# Designing a minibinder against an FCP1 homology domain-containing protein

Target sequence: MIKVLLFDLSRTLLFPKDINYKGELNKLHKELSTSANYNFLDHFYLDEEILIYLSDFKNKCNLCIFTSGSIQNAPEIRSRLDEVFERIYSAEEIGFGKKDMESYKFITEDLKVEPREILFVDDSVDNVDTAKSAGLNAITYTSFIKLKEDLEAVLPSN

Starting binder: DRDDDDYYRRFQESMKYFREMLKELRESGGSGGMVELIWRIIRELYRLMRELRDFSPRELEEIFEFIDEIQEKADDYFEREERQ

Co-folded model of the target and the binder:
Amino acid sequence: MIKVLLFDLSRTLLFPKDINYKGELNKLHKELSTSANYNFLDHFYLDEEILIYLSDFKNKCNLCIFTSGSIQNAPEIRSRLDEVFERIYSAEEIGFGKKDMESYKFITEDLKVEPREILFVDDSVDNVDTAKSAGLNAITYTSFIKLKEDLEAVLPSN
Amino acid sequence: DRDDDDYYRRFQESMKYFREMLKELRESGGSGGMVELIWRIIRELYRLMRELRDFSPRELEEIFEFIDEIQEKADDYFEREERQ
């Protein structure tokens, strides 16, 4: 039985406004942060449709984020993320990367659940494969429609 | 006034110390009991760092003094194991 939904942030919940930008969001955010004229919302957006949908699961599952960097701390989005998610983990803060199985062991033990009780959602197949190797359930994020289908298959609705 | 950024950095440095120790223990085939203990220390440091605003500056300094004592004992353990 799934007790935790663990979400990647970049390109799963938070997206670049420039559809042609293919780089890392954490890196872009860090680079832009050195400028006094940086406006976060000119470059990034949270997908509110996904967040509203996930909020319906708060009483059924523990909703958590596992991100690579520090973009989750941007004041423009942090309050909203805290409204939806109980806990936000960062690879930079815990010191184990998303391609290290130890990061998933760390998170599993911190949440005090069994690996098979977590469903990890990430747009990177490599990260999904690493999570599976650590014993987690995991799916690749491709679209909101696919996400809804996958979650409904795993989490019974009333 | 309290400097929470400094406390946060000090926790991160302590966590890094023990993560490096854990890596060395695993590579050298060290004791499973010591590996588990170091792993638990890293997790507890993380929890303290996350909750640092719940502590007074005096309490934080006491916590860091305790962490320093643990690091000294860990260094002593490593030195004895290297000598056999």
């Amino acid at each position: 039985m799934i007790k935790v939904l663990l979400f990647d942030l970049s390109r799963t919940l938070l997206f670049p406004k420039d559809i042609n930008y293919k780089g890392e969001l954490n890196k872009l955010h860090k680079e832009l942060s050195t400028s006094a004229n940086y406006n976060f919302l000119d470059h990034f957006y949270l997908d509110e449709e996904i967040l509203i949908y996930l909020s319906d699961f708060k009483n059924k599952c523990n909703l958590c984020i596992f991100t690579s960097g520090s973009i989750q701390n941007a004041p423009e989005i942090r309050s909203r993320l805290d409204e939806v998610f109980e806990r936000i983990y960062s690879a930079e803060e815990i010191g184990f990367g998303k391609k290290d199985m130890e990061s998933y062991k760390f998170i599993t033990e911190d949440l005090k659940v069994e690996p098979r009780e977590i469903l990890f959602v990430d747009d990177s197949v490599d990260n999904v494969d690493t999570a599976k190797s650590a014993g987690l359930n995991a799916i690749t994020y491709t679209s909101f429609i696919k996400l809804k289908e996958d979650l409904e298959a795993v989490l019974p609705s009333n | 006034d309290r400097d929470d950024d400094d406390y946060y950095r000090r926790f991160q440095e302590s966590m890094k110390y023990f993560r490096e120790m854990l890596k060395e223990l695993r590579e050298s085939g060290g004791s499973g009991g010591m590996v588990e203990l170091i792993w638990r220390i890293i997790r507890e440091l993380y929890r303290l760092m996350r909750e640092l605003r719940d502590f007074s500056p005096r309490e934080l300094e006491e916590i860091f003094e305790f962490i320093d004592e643990i690091q000294e004992k860990a260094d002593d353990y490593f030195e004895r194991e290297e000598r056999q």

All structures and effects on binding described here come from computation, not experiment.

## Candidate 1

In the binder's second helix, Arg43 touches target Phe106 and Glu109, Tyr46 lies against target Tyr89, Ile94 and Phe106, and Arg50 pairs with target Asp110. What does Arg43Leu + Tyr46Gly + Arg50Trp do?

Result: Predicted affinity decreases sharply, and no reliable complex emerges. Glycine removes an aromatic contact and can weaken a helix, but the mutations cannot be judged separately.

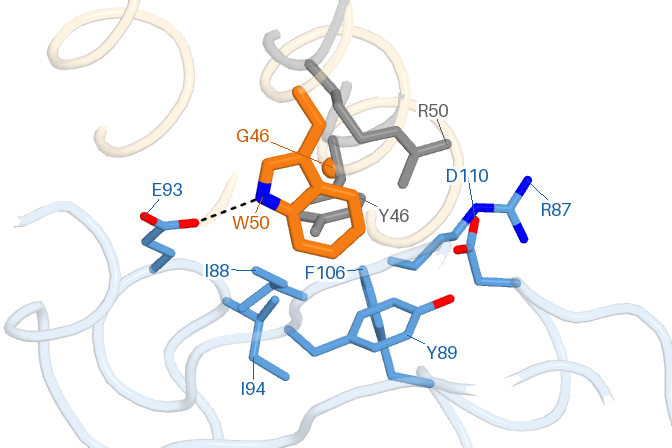
Arg50Trp and Tyr46Gly near target Arg87, Tyr89, Ile94 and Asp110, with old side chains gray, new ones orange and target residues blue. Only one of the repeated predictions is pictured each time, with dashes for its possible hydrogen bonds; the text goes by what most predictions agree on, which may be fewer bonds.

## Candidate 2

Binder Met15 touches target Ile94, while Arg43 and Arg47 form salt bridges to target Glu109 and Asp110, respectively. How does Met15Gln + Arg43Glu + Arg47His fare?

Result: It is predicted to bind far worse, with its placement uncertain. Trading positive charges for a negative one beside acidic target residues may contribute.

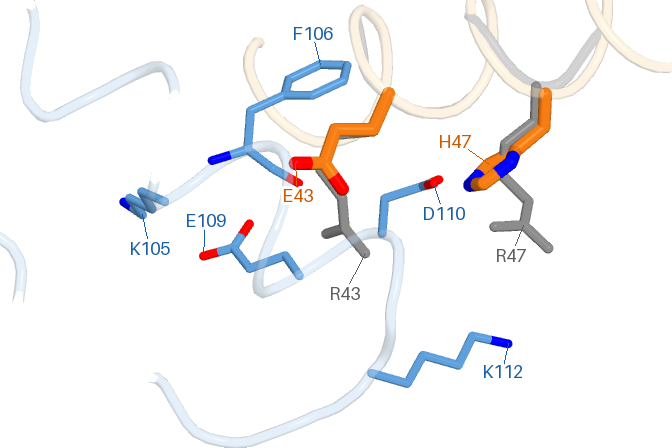
Arg43Glu and Arg47His, overlaid on the earlier design's pose, near target Glu109 and Asp110.

## Candidate 3

Gln12, in the binder's first helix, only grazes target Glu92 and Glu93. What follows from Gln12Arg?

Result: This is a poorer predicted binder. The arginine finds no lasting partner, and binder Tyr8 loses its hydrogen bond to target Glu93. Nearby opposite charges do not guarantee a salt bridge.

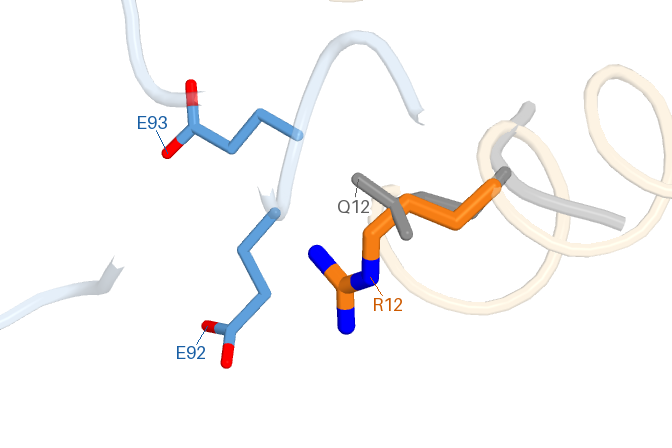
Gln12Arg beside target Glu92 and Glu93.

## Candidate 4

Binder Arg19 rests on the target loop at Gly95 and Phe96. What happens with Arg19Met, which is long but uncharged?

Result: The mutation is predicted to diminish binding greatly, leaving no dependable pose. The loop's backbone may prefer a polar tip, though the original contacts do not explain so large a loss.

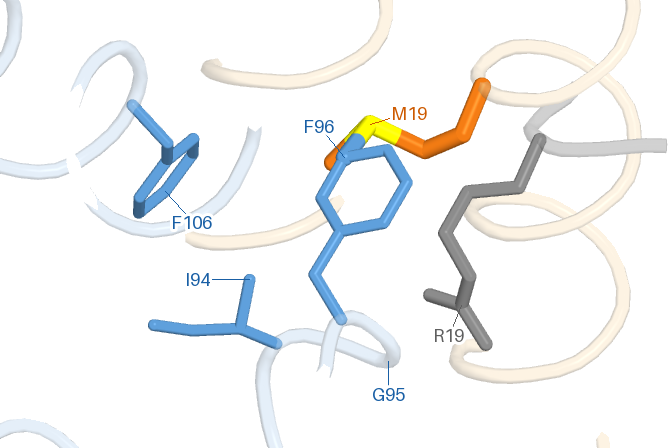
Arg19Met near target Ile94, Gly95 and Phe96.

## Candidate 5

Binder Arg47 pairs with target Asp110 but also sits near the target's positive Lys112. What is the balance for Arg47Leu?

Result: Predicted affinity decreases steeply, and the binder has no well-defined placement. The salt bridge probably outweighs any repulsion from the lysine.

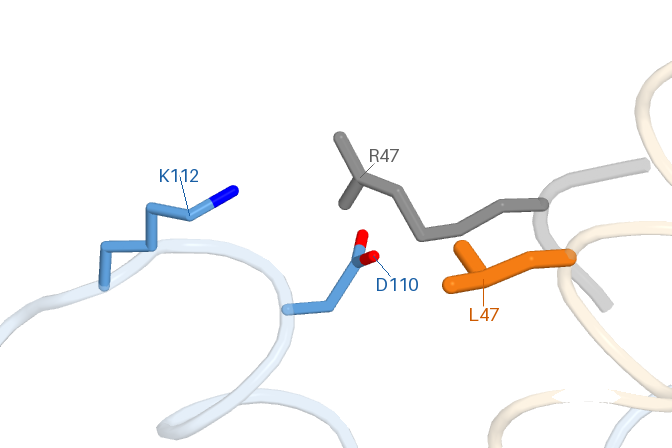
Arg47Leu near target Asp110 and Lys112.

## Candidate 6

Binder Arg43 lies against target Phe106 and forms a salt bridge with Glu109. What does Arg43Leu do alone?

Result: It is predicted to bind far better and becomes the working design. Leu43 nestles against target Phe106, Glu109 and Asp110, and binder Arg47 gains a hydrogen bond to the Asp110 backbone. A compact hydrophobic side chain probably fits this helix surface well enough to repay the lost salt bridge. Candidate 1's loss therefore likely came from its other mutations.

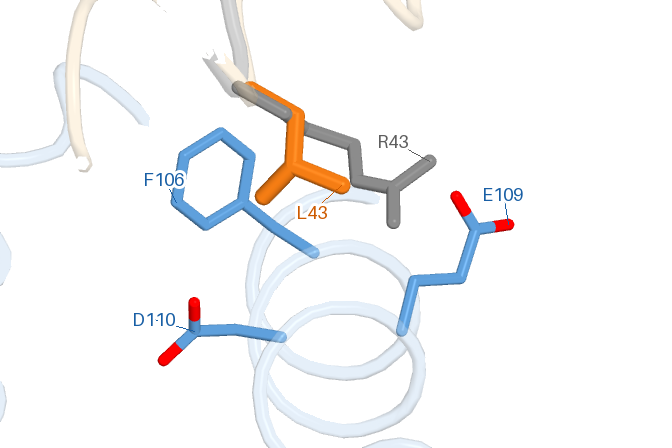
Arg43Leu against target Phe106, Glu109 and Asp110.

## Candidate 7

Binder Leu43 and Tyr46 share target Phe106, and Arg47 holds target Asp110. How does the all-aromatic Leu43Tyr + Tyr46Phe + Arg47Tyr compare?

Result: It is a much poorer predicted binder, without a trustworthy pose. Losing the Arg47 salt bridge may be enough, and the added rings could crowd the interface.

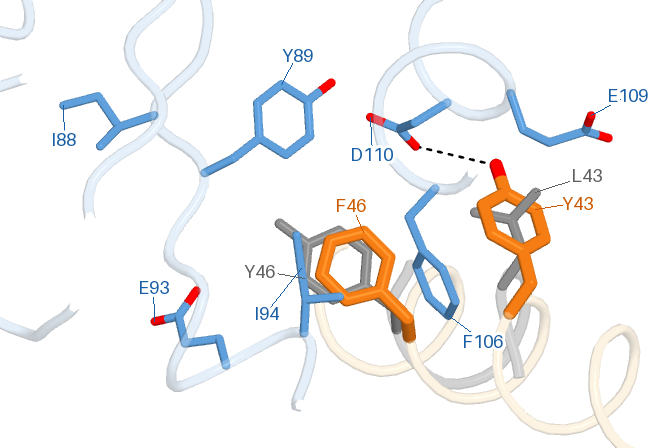
Tyr46Phe and Leu43Tyr near target Tyr89, Ile94, Phe106 and Glu109.

## Candidate 8

Binder Tyr8 hydrogen-bonds to target Glu93, while Arg26 and Arg50 pair with target Glu102 and Asp110, respectively. What comes of Tyr8Arg + Arg26Tyr + Arg50Leu?

Result: Predicted affinity decreases greatly, and the complex is uncertain. These dispersed polar contacts may position the binder, but their individual worth is unresolved.

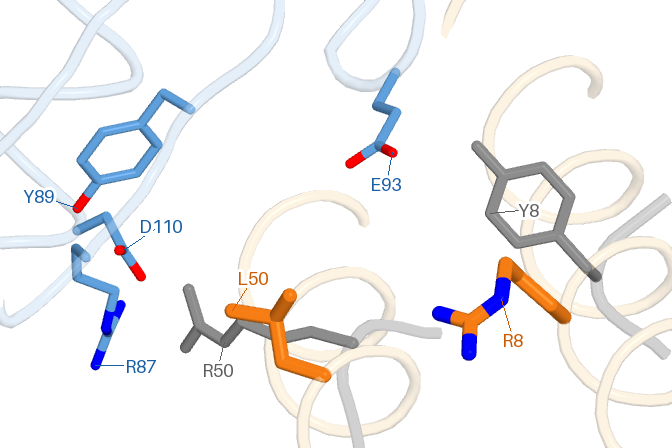
Arg50Leu and Tyr8Arg near target Arg87, Glu93 and Asp110.

## Candidate 9

Binder Ile42 just brushes target Phe106. What does the larger ring of Ile42Phe change?

Result: Predicted affinity is about the same, so the working design keeps Ile42. The ring reaches target Ile94, Phe96 and Phe106, and binder Gln12 and Arg19 gain hydrogen bonds to the target backbone. However, binder Met15 and Tyr46 lose contact with Ile94, so gains and losses seem to cancel.

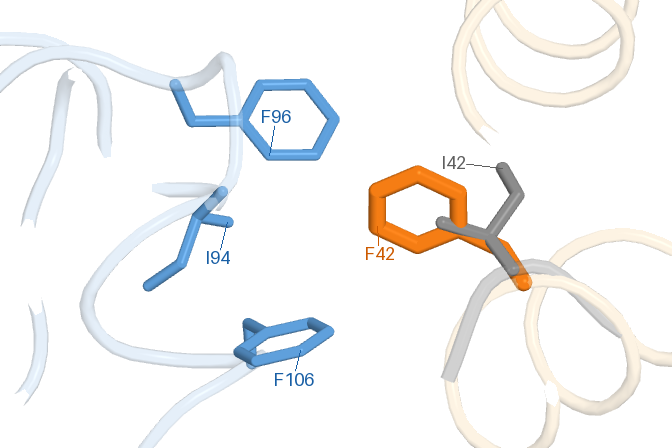
Ile42Phe among target Ile94, Phe96 and Phe106.

## Candidate 10

Binder Arg19 covers the target's Gly95 loop, while Arg47 and Arg50 both pair with target Asp110. What is the effect of Arg19Ile + Arg47Ser + Arg50Gln?

Result: The combination is predicted to bind much worse. Ile19 only skims target Ile94 and Gly95, Ser47 has no stable contact, and Gln50 grazes target Glu93. The shorter, neutral replacements seem to lack the arginines' reach and charge.

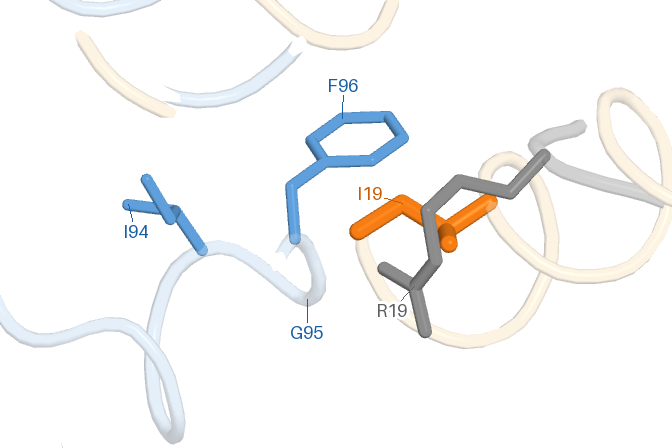
Arg19Ile near target Ile94, Gly95 and Phe96.

## Candidate 11

Binder Arg26 pairs with target Glu102, Tyr46 covers the hydrophobic patch around target Ile94, and Arg50 pairs with target Asp110. Where does Arg26Lys + Tyr46Ile + Arg50Gly lead?

Result: Predicted affinity decreases markedly, with no convincing pose. Lysine preserves its position's charge, so the lost ring and the glycine are likelier causes, though neither is isolated.

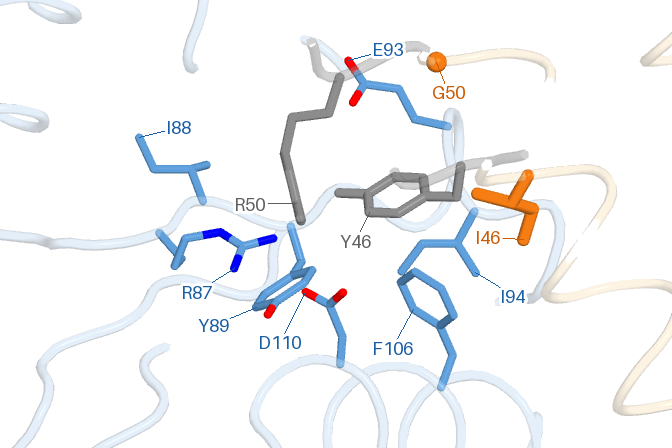
Tyr46Ile and Arg50Gly near target Arg87, Tyr89, Ile94 and Asp110.

## Candidate 12

Binder Tyr8 bonds to target Glu93, Arg19 meets target Gly95 and Phe96, and Tyr46 touches target Tyr89, Ile94 and Phe106. What about Tyr8Pro + Arg19Gln + Tyr46Phe?

Result: This candidate is predicted to bind worse. Pro8 loses steady contact. Gln19 hydrogen-bonds to the target's Ile94 backbone but leaves Phe96. Phe46 keeps the tyrosine's partners and adds target Asp110, suggesting that the cost may lie in the other mutations.

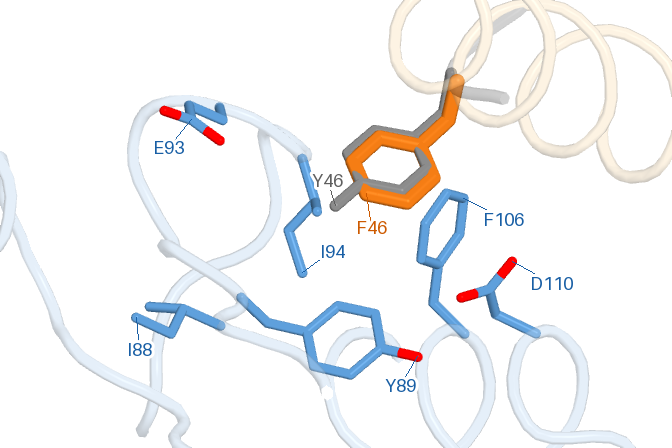
Tyr46Phe against target Tyr89, Ile94, Phe106 and Asp110.

## Candidate 13

The ring of binder Tyr46 spans target Tyr89, Ile94 and Phe106. What happens when Tyr46Met makes this side chain flexible?

Result: The change is predicted to diminish binding severely, and no reliable pose remains. Hydrophobicity alone appears insufficient; the patch probably favors a broad, rigid ring.

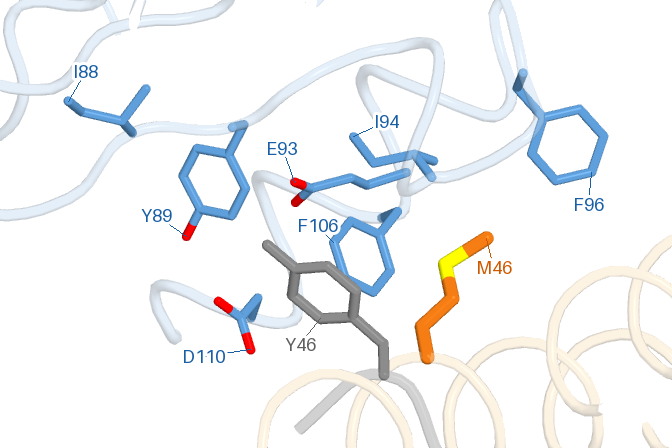
Tyr46Met near target Tyr89, Ile94 and Phe106.

## Candidate 14

Binder Arg19 lies along target Gly95 and Phe96. How does Arg19Lys, which keeps the charge, perform?

Result: It is a poorer predicted binder, though the loss is smaller than methionine's was. Lys19 retains these contacts and hydrogen-bonds to the target's Ile94 backbone, so contacts do not explain the decline. Arginine's flat, polar tip may fit the loop better.

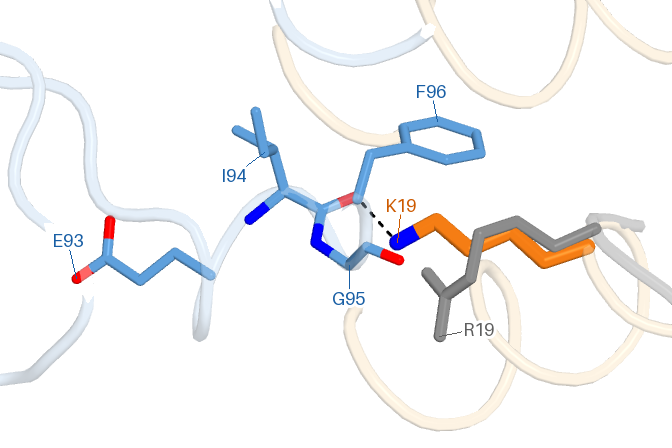
Arg19Lys beside target Ile94, Gly95 and Phe96.

## Candidate 15

Binder Ile42 and Met49 lightly touch target Phe106 and Glu93, respectively, and Arg47 bonds to target Glu109 and Asp110. What does Ile42Tyr + Arg47Trp + Met49Glu bring?

Result: It is predicted to bind far worse, and its pose is doubtful. Removing Arg47 is again a plausible cause, and Glu49 could repel target Glu93.

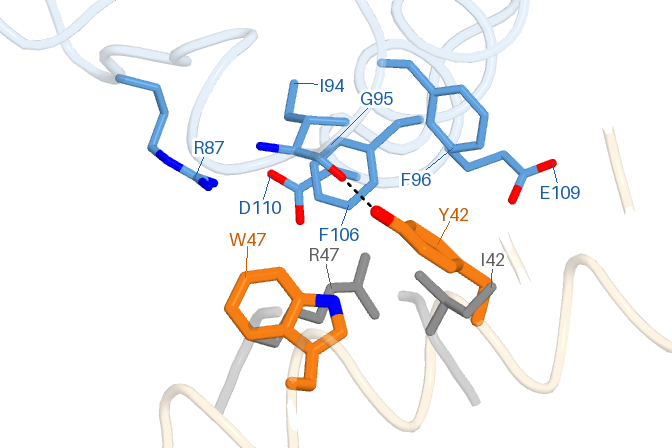
Arg47Trp and Ile42Tyr near target Phe96, Phe106 and Asp110.

## Candidate 16

Binder Gln12 skims target Glu92 and Glu93, while Leu43 and Tyr46 flank target Phe106. How does Gln12Leu + Leu43Trp + Tyr46Leu turn out?

Result: Predicted affinity decreases heavily, with no settled placement. Losing the ring at position 46 may suffice, and tryptophan could be too bulky at 43.

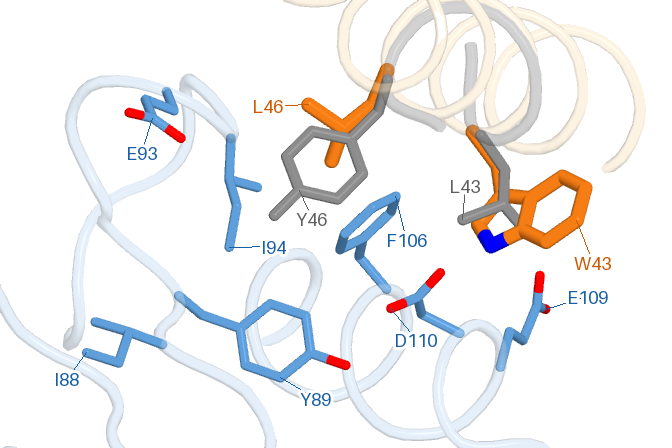
Tyr46Leu and Leu43Trp near target Tyr89, Ile94, Phe106 and Glu109.

## Candidate 17

Binder Leu22 and Lys23 make no lasting target contact. Binder Trp39 touches target Phe96, Glu102, Lys105 and Phe106 and hydrogen-bonds to Glu109. What follows from Leu22Tyr + Lys23Phe + Trp39Phe?

Result: The set is predicted to boost binding and becomes the working design. Tyr22 and Phe23 both settle against target Phe96 and Glu102, with Tyr22 hydrogen-bonding to Glu102. Phe39 keeps the tryptophan's neighbors but loses its hydrogen bond.

Elsewhere, binder Arg19 bonds to the target's Gly95 backbone, and binder Glu36 pairs with target Lys105, although it also nears Glu109. Wider aromatic coverage of Phe96 may explain the gain, but no single mutation can take the credit.

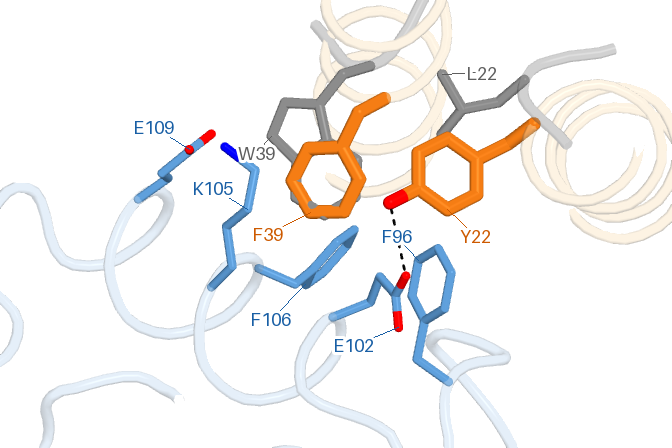
Trp39Phe and Leu22Tyr near target Phe96, Glu102, Lys105 and Phe106.

## Candidate 18

Binder Phe23 touches target Phe96 and Glu102. What difference does Phe23Met make?

Result: Predicted affinity is essentially unchanged, and Phe23 stays. Met23 touches only Phe96, while binder Ile42 loses target Phe96 and Tyr46 loses target Ile94. A ring at position 23 appears optional.

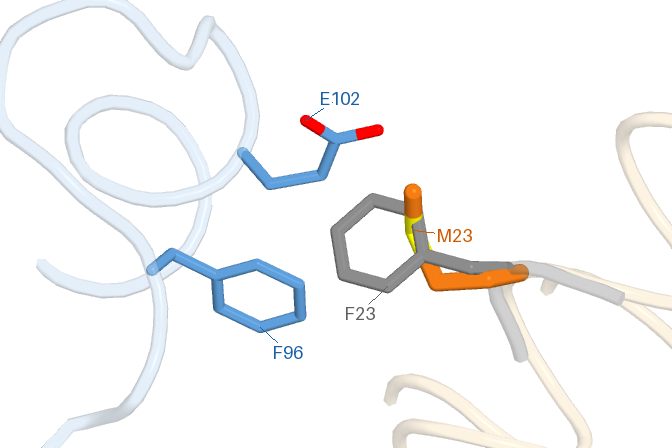
Phe23Met beside target Phe96 and Glu102.

## The final design

Candidate 17 is the best overall. It carries Leu22Tyr + Lys23Phe + Trp39Phe + Arg43Leu, has a confidently modelled interface, and is predicted to bind far better than the starting binder.

Final sequence: DRDDDDYYRRFQESMKYFREMYFELRESGGSGGMVELIFRIILELYRLMRELRDFSPRELEEIFEFIDEIQEKADDYFEREERQ

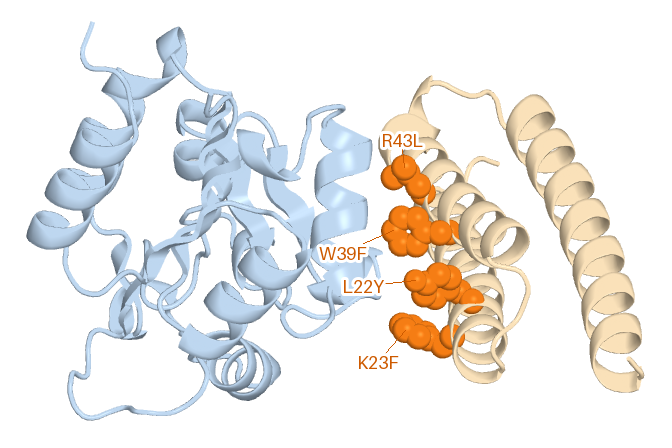
The final complex, with the target pale blue, the binder pale orange and side chains that differ from the start as orange spheres.

## What this target wants

The predictions favor hydrophobic coverage of target Tyr89, Ile94, Phe96 and Phe106. On the binder, that means an aromatic ring at 46, best supported as tyrosine, and a compact leucine at 43. Tyr22, Phe23 and Phe39 are favored as a group around target Phe96, with methionine tolerated at 23.

Around this patch, the predictions favor binder Arg19 on the target's Gly95 loop and Arg47 against target Asp110. Binder Tyr8, Arg26 and Arg50 supply polar contacts to target Glu93, Glu102 and Asp110, respectively, though they were changed only in combinations.

The predictions argue against replacing Arg19 or Arg47, removing the ring at 46, or placing arginine at 12. Extra bulk at 42 brings no net gain, and bulky rings at 43 appear only in poorer predicted binders.